# Antibody Fv substitutions against a bacterial transposon-transfer assisting protein

Target sequence: MMNFTQDERNMMMLYSPGTRSGLCEALTLMKEQLSEDESELFALADSVLRKVSAMDDAAFEKLNLYPD

Starting Fv, with heavy (HC) and light (LC) chains each numbered sequentially: VH: QVQLVQSGAEVKKPGSSVKVSCKASGGSFRRYPISWVRQAPGQGLEWMGGIVVLLGIANYAQKFQGRVTITADESTSTAYMELSSLRSEDTAVYYCARIYFPGDRLAFDYWGRGTLVTVSS VL: DIQMTQSPSTLSASVGDRVTITCRASEGIGNYLAWYQQKPGKAPKLLIYKASSLQSGVPSRFSGSRSGTEFTLTISSLQPDDFATYYCQQISGLSSTFGGGTKVEIK

A model of the two together, with the target as the first chain:
């Protein structure tokens, strides 16, 4: 089971188009557009991308981004 | 130091459109989503929509779907909200606000001062 | 859209009173709720985020709590600066919904 931090869940809520592949594309684009002084956002996007890429689409669809 | 500077007050006729600007300074514009909230005189806050600036993805409240368009121009660090087919009930102060992100705070931490739009015949 | 039902719409209170304001969400929203204070002619000011976390610079007499889909803002001992209108806000990704507001007036 993949564990996400609160910041990672917030990023997915804000940036996900609703599919795993779409989120991966969005985060890849984000990383490419960030400047050197945005290292915190880059690291967060990289962490989410790594975790989401490691799961299959079925596991992604079952994610509950709300902690309850 | 982040500031959101909004365009000045406007007086509009029914049936016209208004486009309010919100210029961000003192930080990365594309890093933070921008939301638009209005408040009619003596009334509560009403969320209109927002935009993920980096990705150009906008979402709108159902009430405003079809009348509101929210855009951003990264080259000028400015977000825009355009409301069409104006009616007298659209008279309100229009605020922009940023969504704080990343961090453990998902909230509107900085707000513009508001832009009064008056719709009258 | 998620509906936020805020109550009461108006309350009268005296300095020193404990004030409690409630918001109920129409469905589960987790802890994605914020509270704002607004004074006439001013933009709203963030008080509480993540249902119960106090924003920096906000006095400790303000607190937030959650029970299921019901959220409460409490002012433990009302001060003169606290007479204002308060709003709850649900946040879900980019989407947001405000409660109807609670005006706290001098009794």
């Amino acid at each position: 089971m993949m564990n996400f931090t609160q910041d990672e869940r917030n990023m997915m809520m804000l940036y996900s188009p609703g599919t795993r592949s779409g989120l991966c594309e969005a985060l890849t684009l984000m990383k490419e557009q960030l400047s050197e002084d945005e290292s915190e956002l880059f690291a967060l996007a990289d962490s989410v991308l790594r975790k989401v890429s490691a799961m299959d689409d079925a596991a992604f669809e079952k994610l509950n981004l709300y902690p309850d | 130091q982040v500031q959101l500077v909004q365009s000045g007050a406007e007086v509009k006729k029914p049936g016209s459109s208004v486009k309010v600007s919100c210029k961000a300074s003192g930080g990365s514009f594309r890093r933070y989503p921008i939301s638009w909230v209005r408040q009619a005189p003596g009334q509560g806050l009403e969320w209109m929509g927002g935009i993920v600036v980096l990705l150009g993805i906008a979402n709108y409240a159902q009430k405003f779907q079809g009348r509101v368009t929210i855009t951003a121009d990264e080259s000028t660090s400015t977000a825009y909200m355009e409301l069409s087919s104006l009616r007298s009930e659209d008279t309100a102060v229009y605020y922009c606000a940023r969504i704080y992100f990343p961090g453990d705070r998902l909230a509107f931490d900085y707000w513009g001062r508001g832009t009064l739009v008056t719709v009258s015949s | 859209d998620i509906q936020m039902t805020q109550s009461p719409s108006t309350l009268s209170a005296s300095v020193g009173d404990r004030v409690t304001i409630t918001c109920r969400a129409s469905e589960g929203i987790g802890n994605y709720l914020a509270w704002y204070q607004q004074k006439p002619g001013k933009a709203p000011k963030l008080l509480i985020y993540k249902a119960s976390s106090l924003q920096s610079g906000v006095p400790s007499r303000f607190s937030g709590s959650r029970s299921g889909t019901e959220f409460t803002l409490t002012i433990s001992s009302l001060q003169p600066d606290d007479f204002a209108t308060y709003y709850c806000q649900q946040i879900s990704g980019l989407s947001s919904t405000f409660g109807g507001g609670t005006k706290v007036e001098i009794k």

All structures and effects on binding described here were predicted by computation, not measured in a laboratory.

## 1. HC P33→F

The first mutant replaced a CDR-H1 proline that rested against target L14. It outperformed the starting design in silico by a wide margin and became the best design so far.

The phenylalanine only grazed L14, so its own contact did not explain the gain. Elsewhere, HC R31 gained a salt bridge to target E38, HC D104 a hydrogen bond to target N10, and LC G93 a backbone hydrogen bond to target M13, while contacts with target Q6, M30 and Y66 were lost. The larger residue may have reseated the surrounding loops.

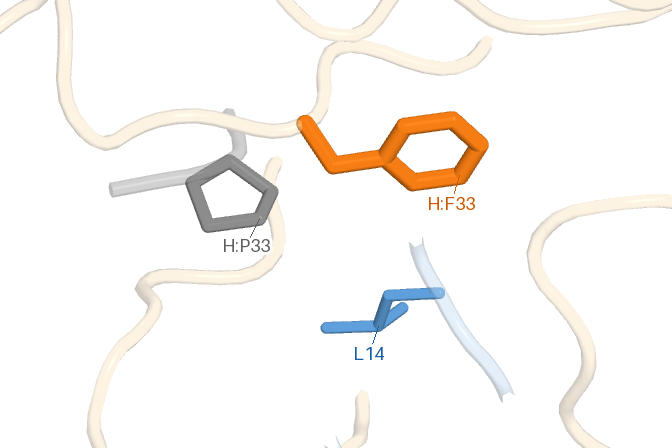
HC P33→F beside target L14, with the old side chain in gray, the new one in orange and the target in blue. These views use one predicted model apiece and draw its polar contacts as dashes; the description keeps to bonds found in a majority of the models.

## 2. HC L54→H

The leucine at this CDR-H2 position lay against target Q33. With histidine there, the mutant came out behind the best design so far in the prediction.

The histidine hydrogen-bonded to target Y15 and touched M30, but HC V52 lost its contact with Y15 and HC R31 no longer leaned on target E38. The polar ring apparently gained its bond at the expense of neighboring packing.

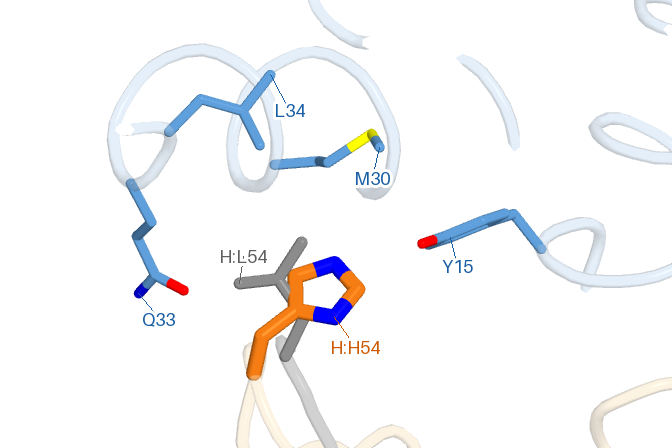
HC L54→H with target Y15, M30, Q33 and L34.

## 3. HC L55→F

The adjacent leucine sat in a hydrophobic patch formed by target Y15, A26, L29 and M30. Phenylalanine was expected to hurt binding severely and was not retained.

The ring kept the other contacts but lost L29, while HC R31 parted from target L41 and HC D104 lost its bond to target N10. Both side chains are nonpolar, so shape was the likelier problem: a flat, rigid ring may not settle where a branched chain does.

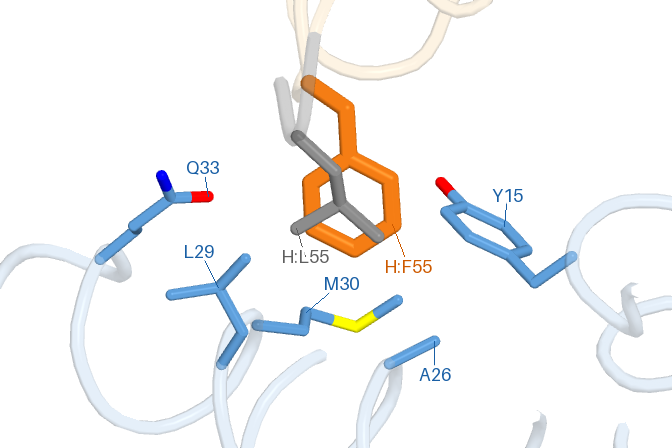
HC L55→F among target Y15, A26, L29, M30 and Q33.

## 4. LC L94→I

In CDR-L3, LC L94 contacted target P17. Exchanging it for its isomer left the prediction essentially unchanged, and leucine stayed.

Isoleucine only brushed target S16 and P17. Since the looser contact carried no evident cost, this spot probably contributed little.

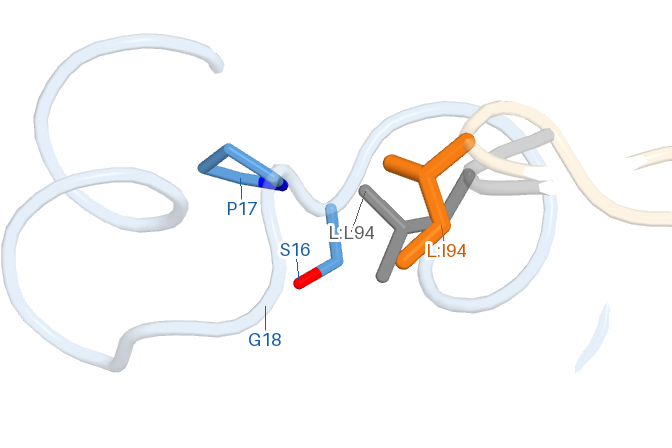
LC L94→I near target S16, P17 and G18.

## 5. LC G30→K

This CDR-L1 glycine had no consistent contact with the target. The lysine mutant performed about as well in silico as the best design so far and was set aside.

The new side chain skimmed target Y66, and HC R31 lost its packing against target E38. Although the acidic target D68 lay nearby, no salt bridge formed to reward the added charge.

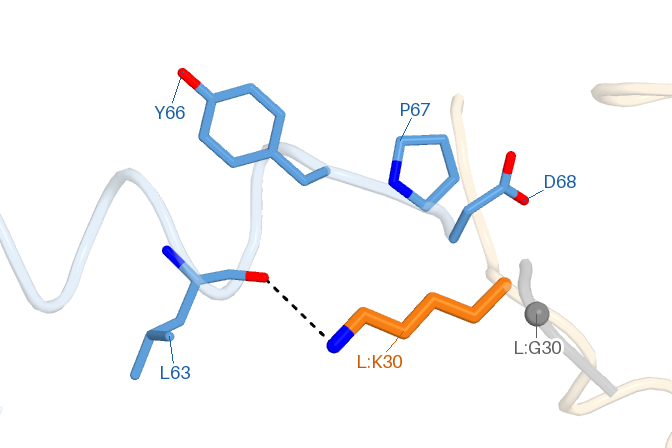
LC G30→K near target L63, Y66, P67 and D68.

## 6. HC V52→I / LC L94→P

HC V52, in CDR-H2, touched target Y15, and LC L94 touched target P17. The double mutant came out level in the prediction, so neither substitution was kept.

Each new residue retained its predecessor's partner. LC S92 gained contact with target Y66, whereas the LC G93 bond to target M13 and the HC R31 packing against target E38 disappeared. Both sites seemed to accept another nonpolar residue, although opposing effects could have cancelled.

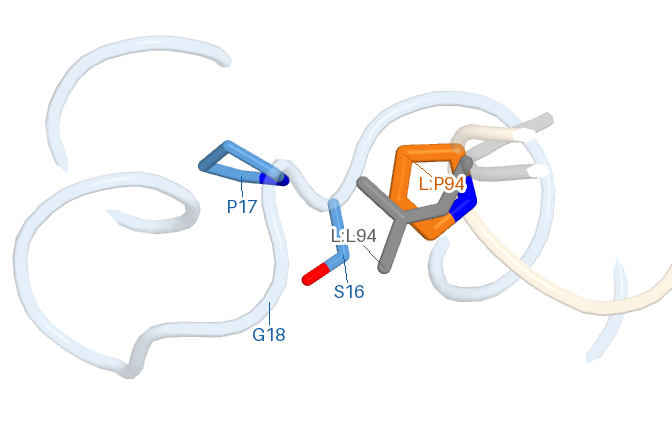
LC L94→P near target S16, P17 and G18.

## 7. HC L54→R

Here the leucine next to target Q33 gave way to a long, positively charged side chain. The mutant underperformed the best design so far in silico.

Arginine reached target M30 and L34 and formed a salt bridge with E38. However, HC R30 lost its hydrogen bond to the target Q33 backbone, and HC R31 lost its packing against target E38 and L41. A further arginine may have crowded a region that CDR-H1 already served.

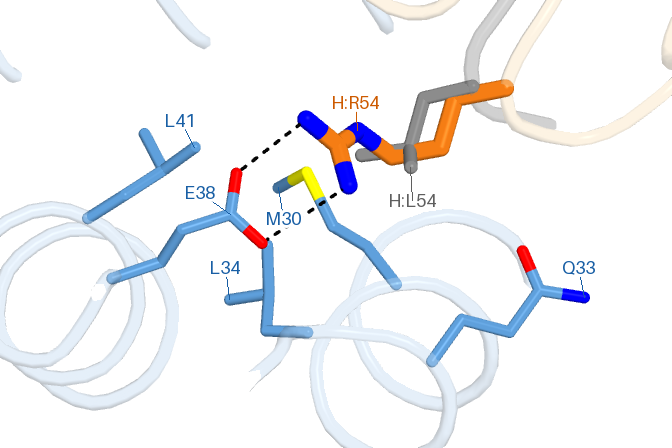
HC L54→R with target M30, Q33, L34, E38 and L41.

## 8. HC R31→H / LC N31→K

HC R31 lay against target E38 and L41 and formed a salt bridge with E38, while LC N31 had no stable partner. Together the substitutions came out ahead in the prediction, and this mutant became the best design so far.

Histidine replaced the salt bridge with a hydrogen bond to E38, the lysine made no lasting contact, and HC L54 regained target M30. A compact polar residue may have suited E38, which HC R30 also engaged, but neither substitution was tested alone, so the credit could not be divided.

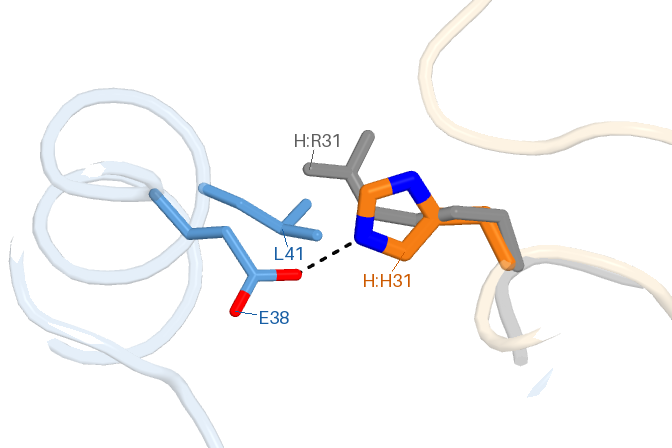
HC R31→H beside target E38 and L41.

## 9. LC G28→S / LC S92→Q

Both original residues were marginal to the interface: LC G28 grazed target Y66, and LC S92 grazed target M13 and Y66. The pair was expected neither to help nor to hurt appreciably and was not carried forward.

The new serine made no regular contact, the glutamine touched M13 and Y66 just as lightly, and LC L94 came away from target P17. Neither polar group found a hydrogen-bonding partner on the target, which may explain the indifference.

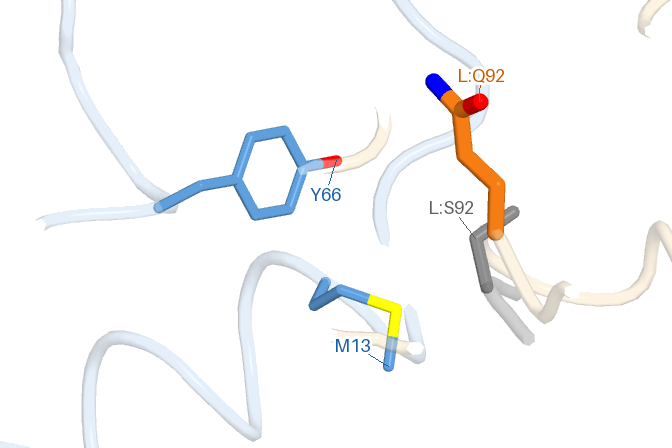
LC S92→Q near target M13 and Y66.

## 10. HC L54→V

In the best design so far, this leucine spanned target M30, Q33 and L34. Shortening it to valine produced a mutant that fell behind in the prediction.

Valine reached only M30, and HC L106 lost contact with target M13. Taken with the histidine and arginine mutants, this suggested that the site favored leucine's length as well as its nonpolar character.

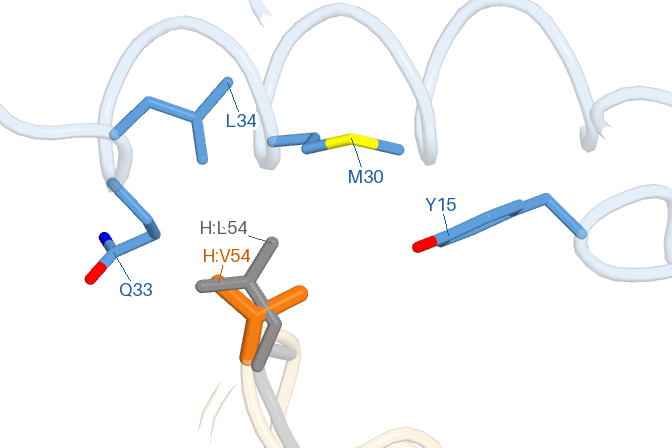
HC L54→V with target Y15, M30, Q33 and L34.

## 11. HC I57→R / HC F101→G

HC I57 made only glancing contact with target L29, whereas HC F101, in CDR-H3, nestled among target N10, M11, L14, Y15, L41 and L44. The mutant underperformed heavily in silico and was discarded.

Arginine hydrogen-bonded to the target Y15 backbone and touched P17, but glycine scarcely reached L14 and Y15. HC L55 also lost target Y15 and M30, and HC D104 its bond to target N10. Emptying a largely hydrophobic pocket was the most plausible cause, though the arginine may have contributed.

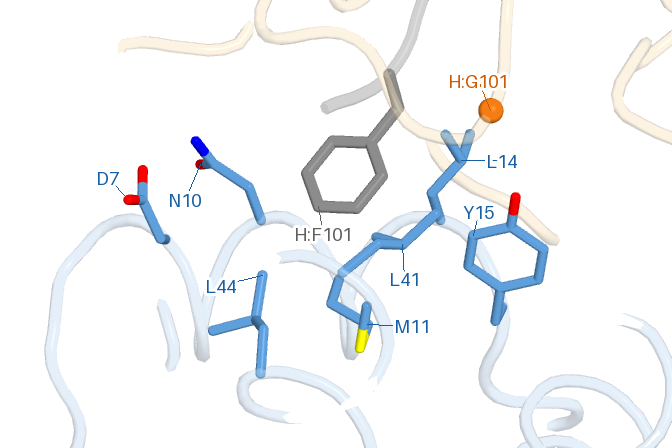
HC F101→G among target D7, N10, M11, L14, Y15, L41 and L44.

## 12. LC Y32→E

This CDR-L1 tyrosine hydrogen-bonded to target Q6 and N10 and rested on M13 and Y66. Glutamate made no clear difference to the prediction, and the best design so far stood.

The new residue kept the M13 and Y66 contacts but neither hydrogen bond. Those bonds, and the aromatic ring itself, therefore appeared dispensable.

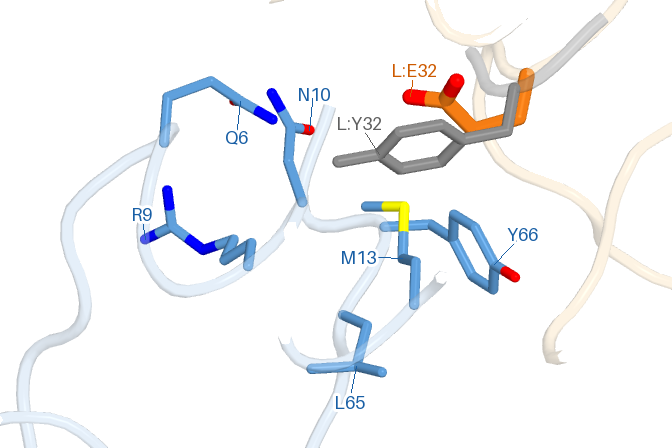
LC Y32→E with target Q6, R9, N10, M13, L65 and Y66.

## 13. HC L55→F

This substitution was repeated in the background containing HC H31 and LC K31, where the leucine still contacted target Y15, A26, L29 and M30. The mutant came out far behind in the prediction.

This time the ring kept all those partners, but HC L54 lost target M30 and HC I99 lost target L14. Loss of L29 thus could not explain both results. In each case contacts elsewhere suffered, suggesting that the bulkier ring disturbed the wider fit.

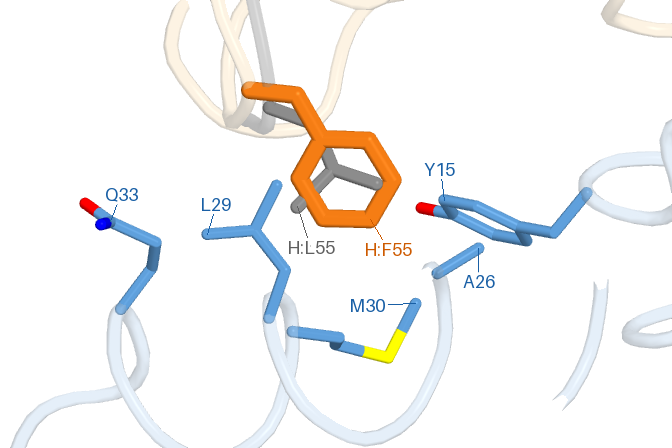
HC L55→F in the later background, with target Y15, A26, L29, M30 and Q33.

## 14. HC F33→P

The phenylalanine introduced in the first mutant by now contacted both target L14 and Y15. Restoring proline was expected to hurt binding, so phenylalanine remained.

Proline touched only L14, and the antibody shifted on the target. HC R30 lost its bonds to target Q33 and E38, and HC H31 its bond to E38. New hydrogen bonds, from HC S28 to E38 and between HC H31 and target Y15, evidently did not compensate. This supported the inference that the ring helped hold CDR-H1 in position.

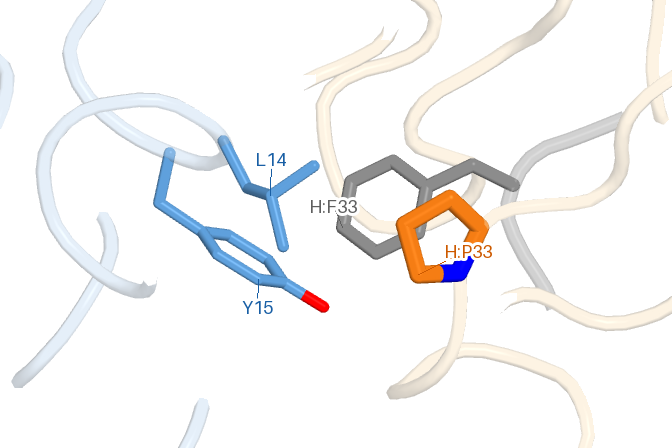
HC F33→P beside target L14 and Y15.

## 15. HC L54→I / HC F101→N

HC L54 covered target M30, Q33 and L34, and HC F101 occupied the pocket lined by target N10, M11, L14, Y15, L41 and L44. In silico, this mutant greatly underperformed the best design so far.

No reliable binding arrangement emerged, so its contacts could not be interpreted. A small polar amide would be a poor match for that pocket, but every earlier replacement of HC L54 had also been unfavorable, and either substitution could have been responsible.

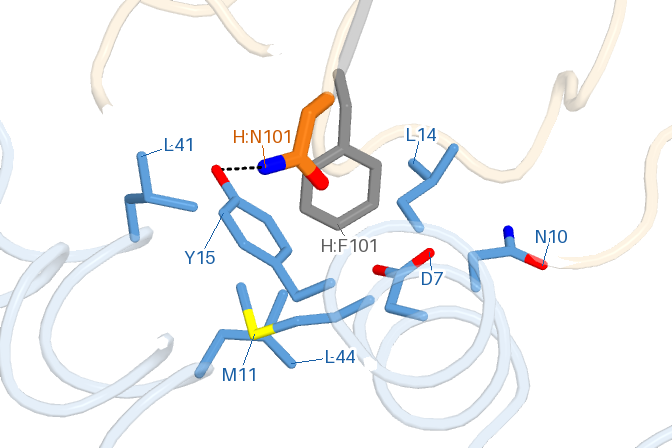
HC F101→N with target D7, N10, M11, L14, Y15, L41 and L44.

## 16. LC Y32→V

The tyrosine that bonded to target Q6 and N10 and lay against M13 and Y66 was next replaced by a small nonpolar residue. This mutant outperformed the best design so far in silico and took its place.

Like glutamate, valine kept M13 and Y66 and gave up the hydrogen bonds. In addition, LC K50 gained contact with target Y66, while LC L94 lost target P17. A compact, uncharged side chain may have matched the methionine and aromatic ring better than glutamate did, while letting Y66 approach more closely than tyrosine allowed.

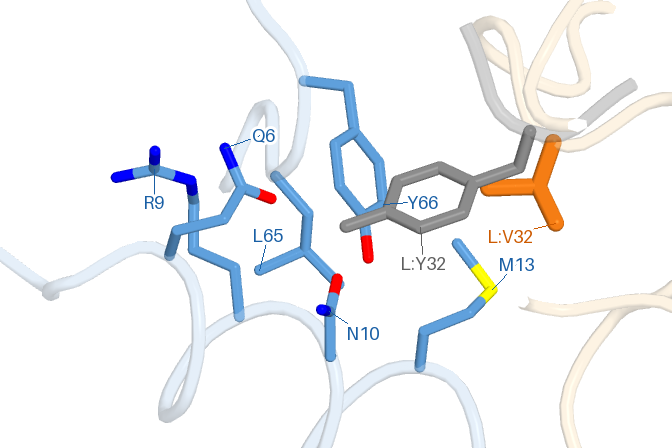
LC Y32→V with target Q6, R9, N10, M13, L65 and Y66.

## 17. LC K31→A

The lysine at this CDR-L1 position had come to rest against target Y66. Trimming it to alanine gave a near tie in the prediction, and lysine was retained.

The alanine formed a backbone-to-backbone hydrogen bond with target Y66, and LC R66 and LC G68 gained contacts with target D68. These may have offset the lost packing, so the lysine side chain did not appear essential.

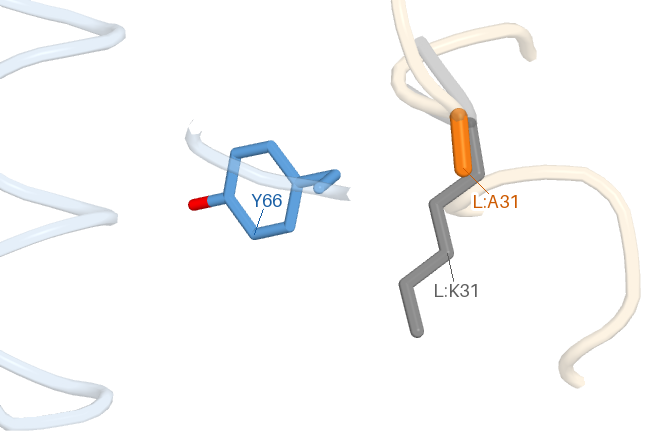
LC K31→A beside target Y66.

## The final design and the target's preferences

Mutant 16 was the best design overall, carrying HC R31→H / HC P33→F / LC N31→K / LC Y32→V. It came out far ahead of the starting design, with a confidently predicted interface.

Final sequence: VH: QVQLVQSGAEVKKPGSSVKVSCKASGGSFRHYFISWVRQAPGQGLEWMGGIVVLLGIANYAQKFQGRVTITADESTSTAYMELSSLRSEDTAVYYCARIYFPGDRLAFDYWGRGTLVTVSS VL: DIQMTQSPSTLSASVGDRVTITCRASEGIGKVLAWYQQKPGKAPKLLIYKASSLQSGVPSRFSGSRSGTEFTLTISSLQPDDFATYYCQQISGLSSTFGGGTKVEIK

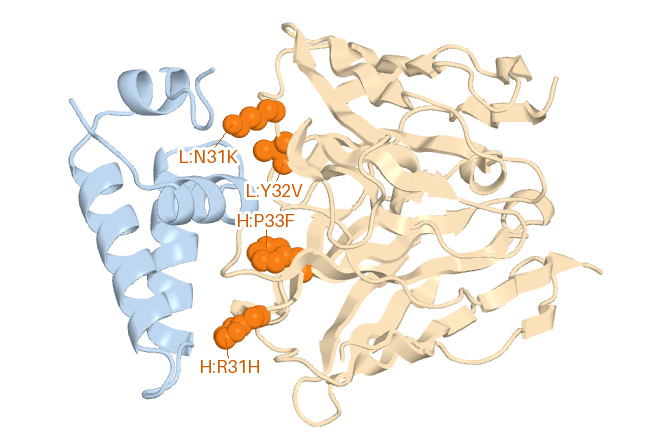
The whole final complex, with the target in pale blue, the antibody in pale orange and the side chains that differ from the start as orange spheres.

The predictions favored a mainly hydrophobic HC interface with the target's helices. They supported phenylalanine at HC 33 against target L14 and Y15, leucine at HC 54 across target M30, Q33 and L34, and leucine at HC 55 against target Y15, A26, L29 and M30. A large nonpolar residue also appeared important at HC 101, in the pocket around target M11, L14, L41 and L44, although this phenylalanine was never substituted alone.

Polar contacts bordered this core. HC R30 and HC H31 engaged target E38, and HC D104 bonded to target N10, though none was shown to be individually necessary. On the LC, the predictions favored compact, nonpolar valine at position 32 against target M13 and Y66, while the substitutions tried at LC 28, 30, 92 and 94 made little difference.

The predictions argued against proline at HC 33, a shorter, polar or charged residue at HC 54, phenylalanine at HC 55 and, less directly, a small or polar residue at HC 101. A new hydrogen bond or salt bridge was not expected to help where it came at the cost of the surrounding packing.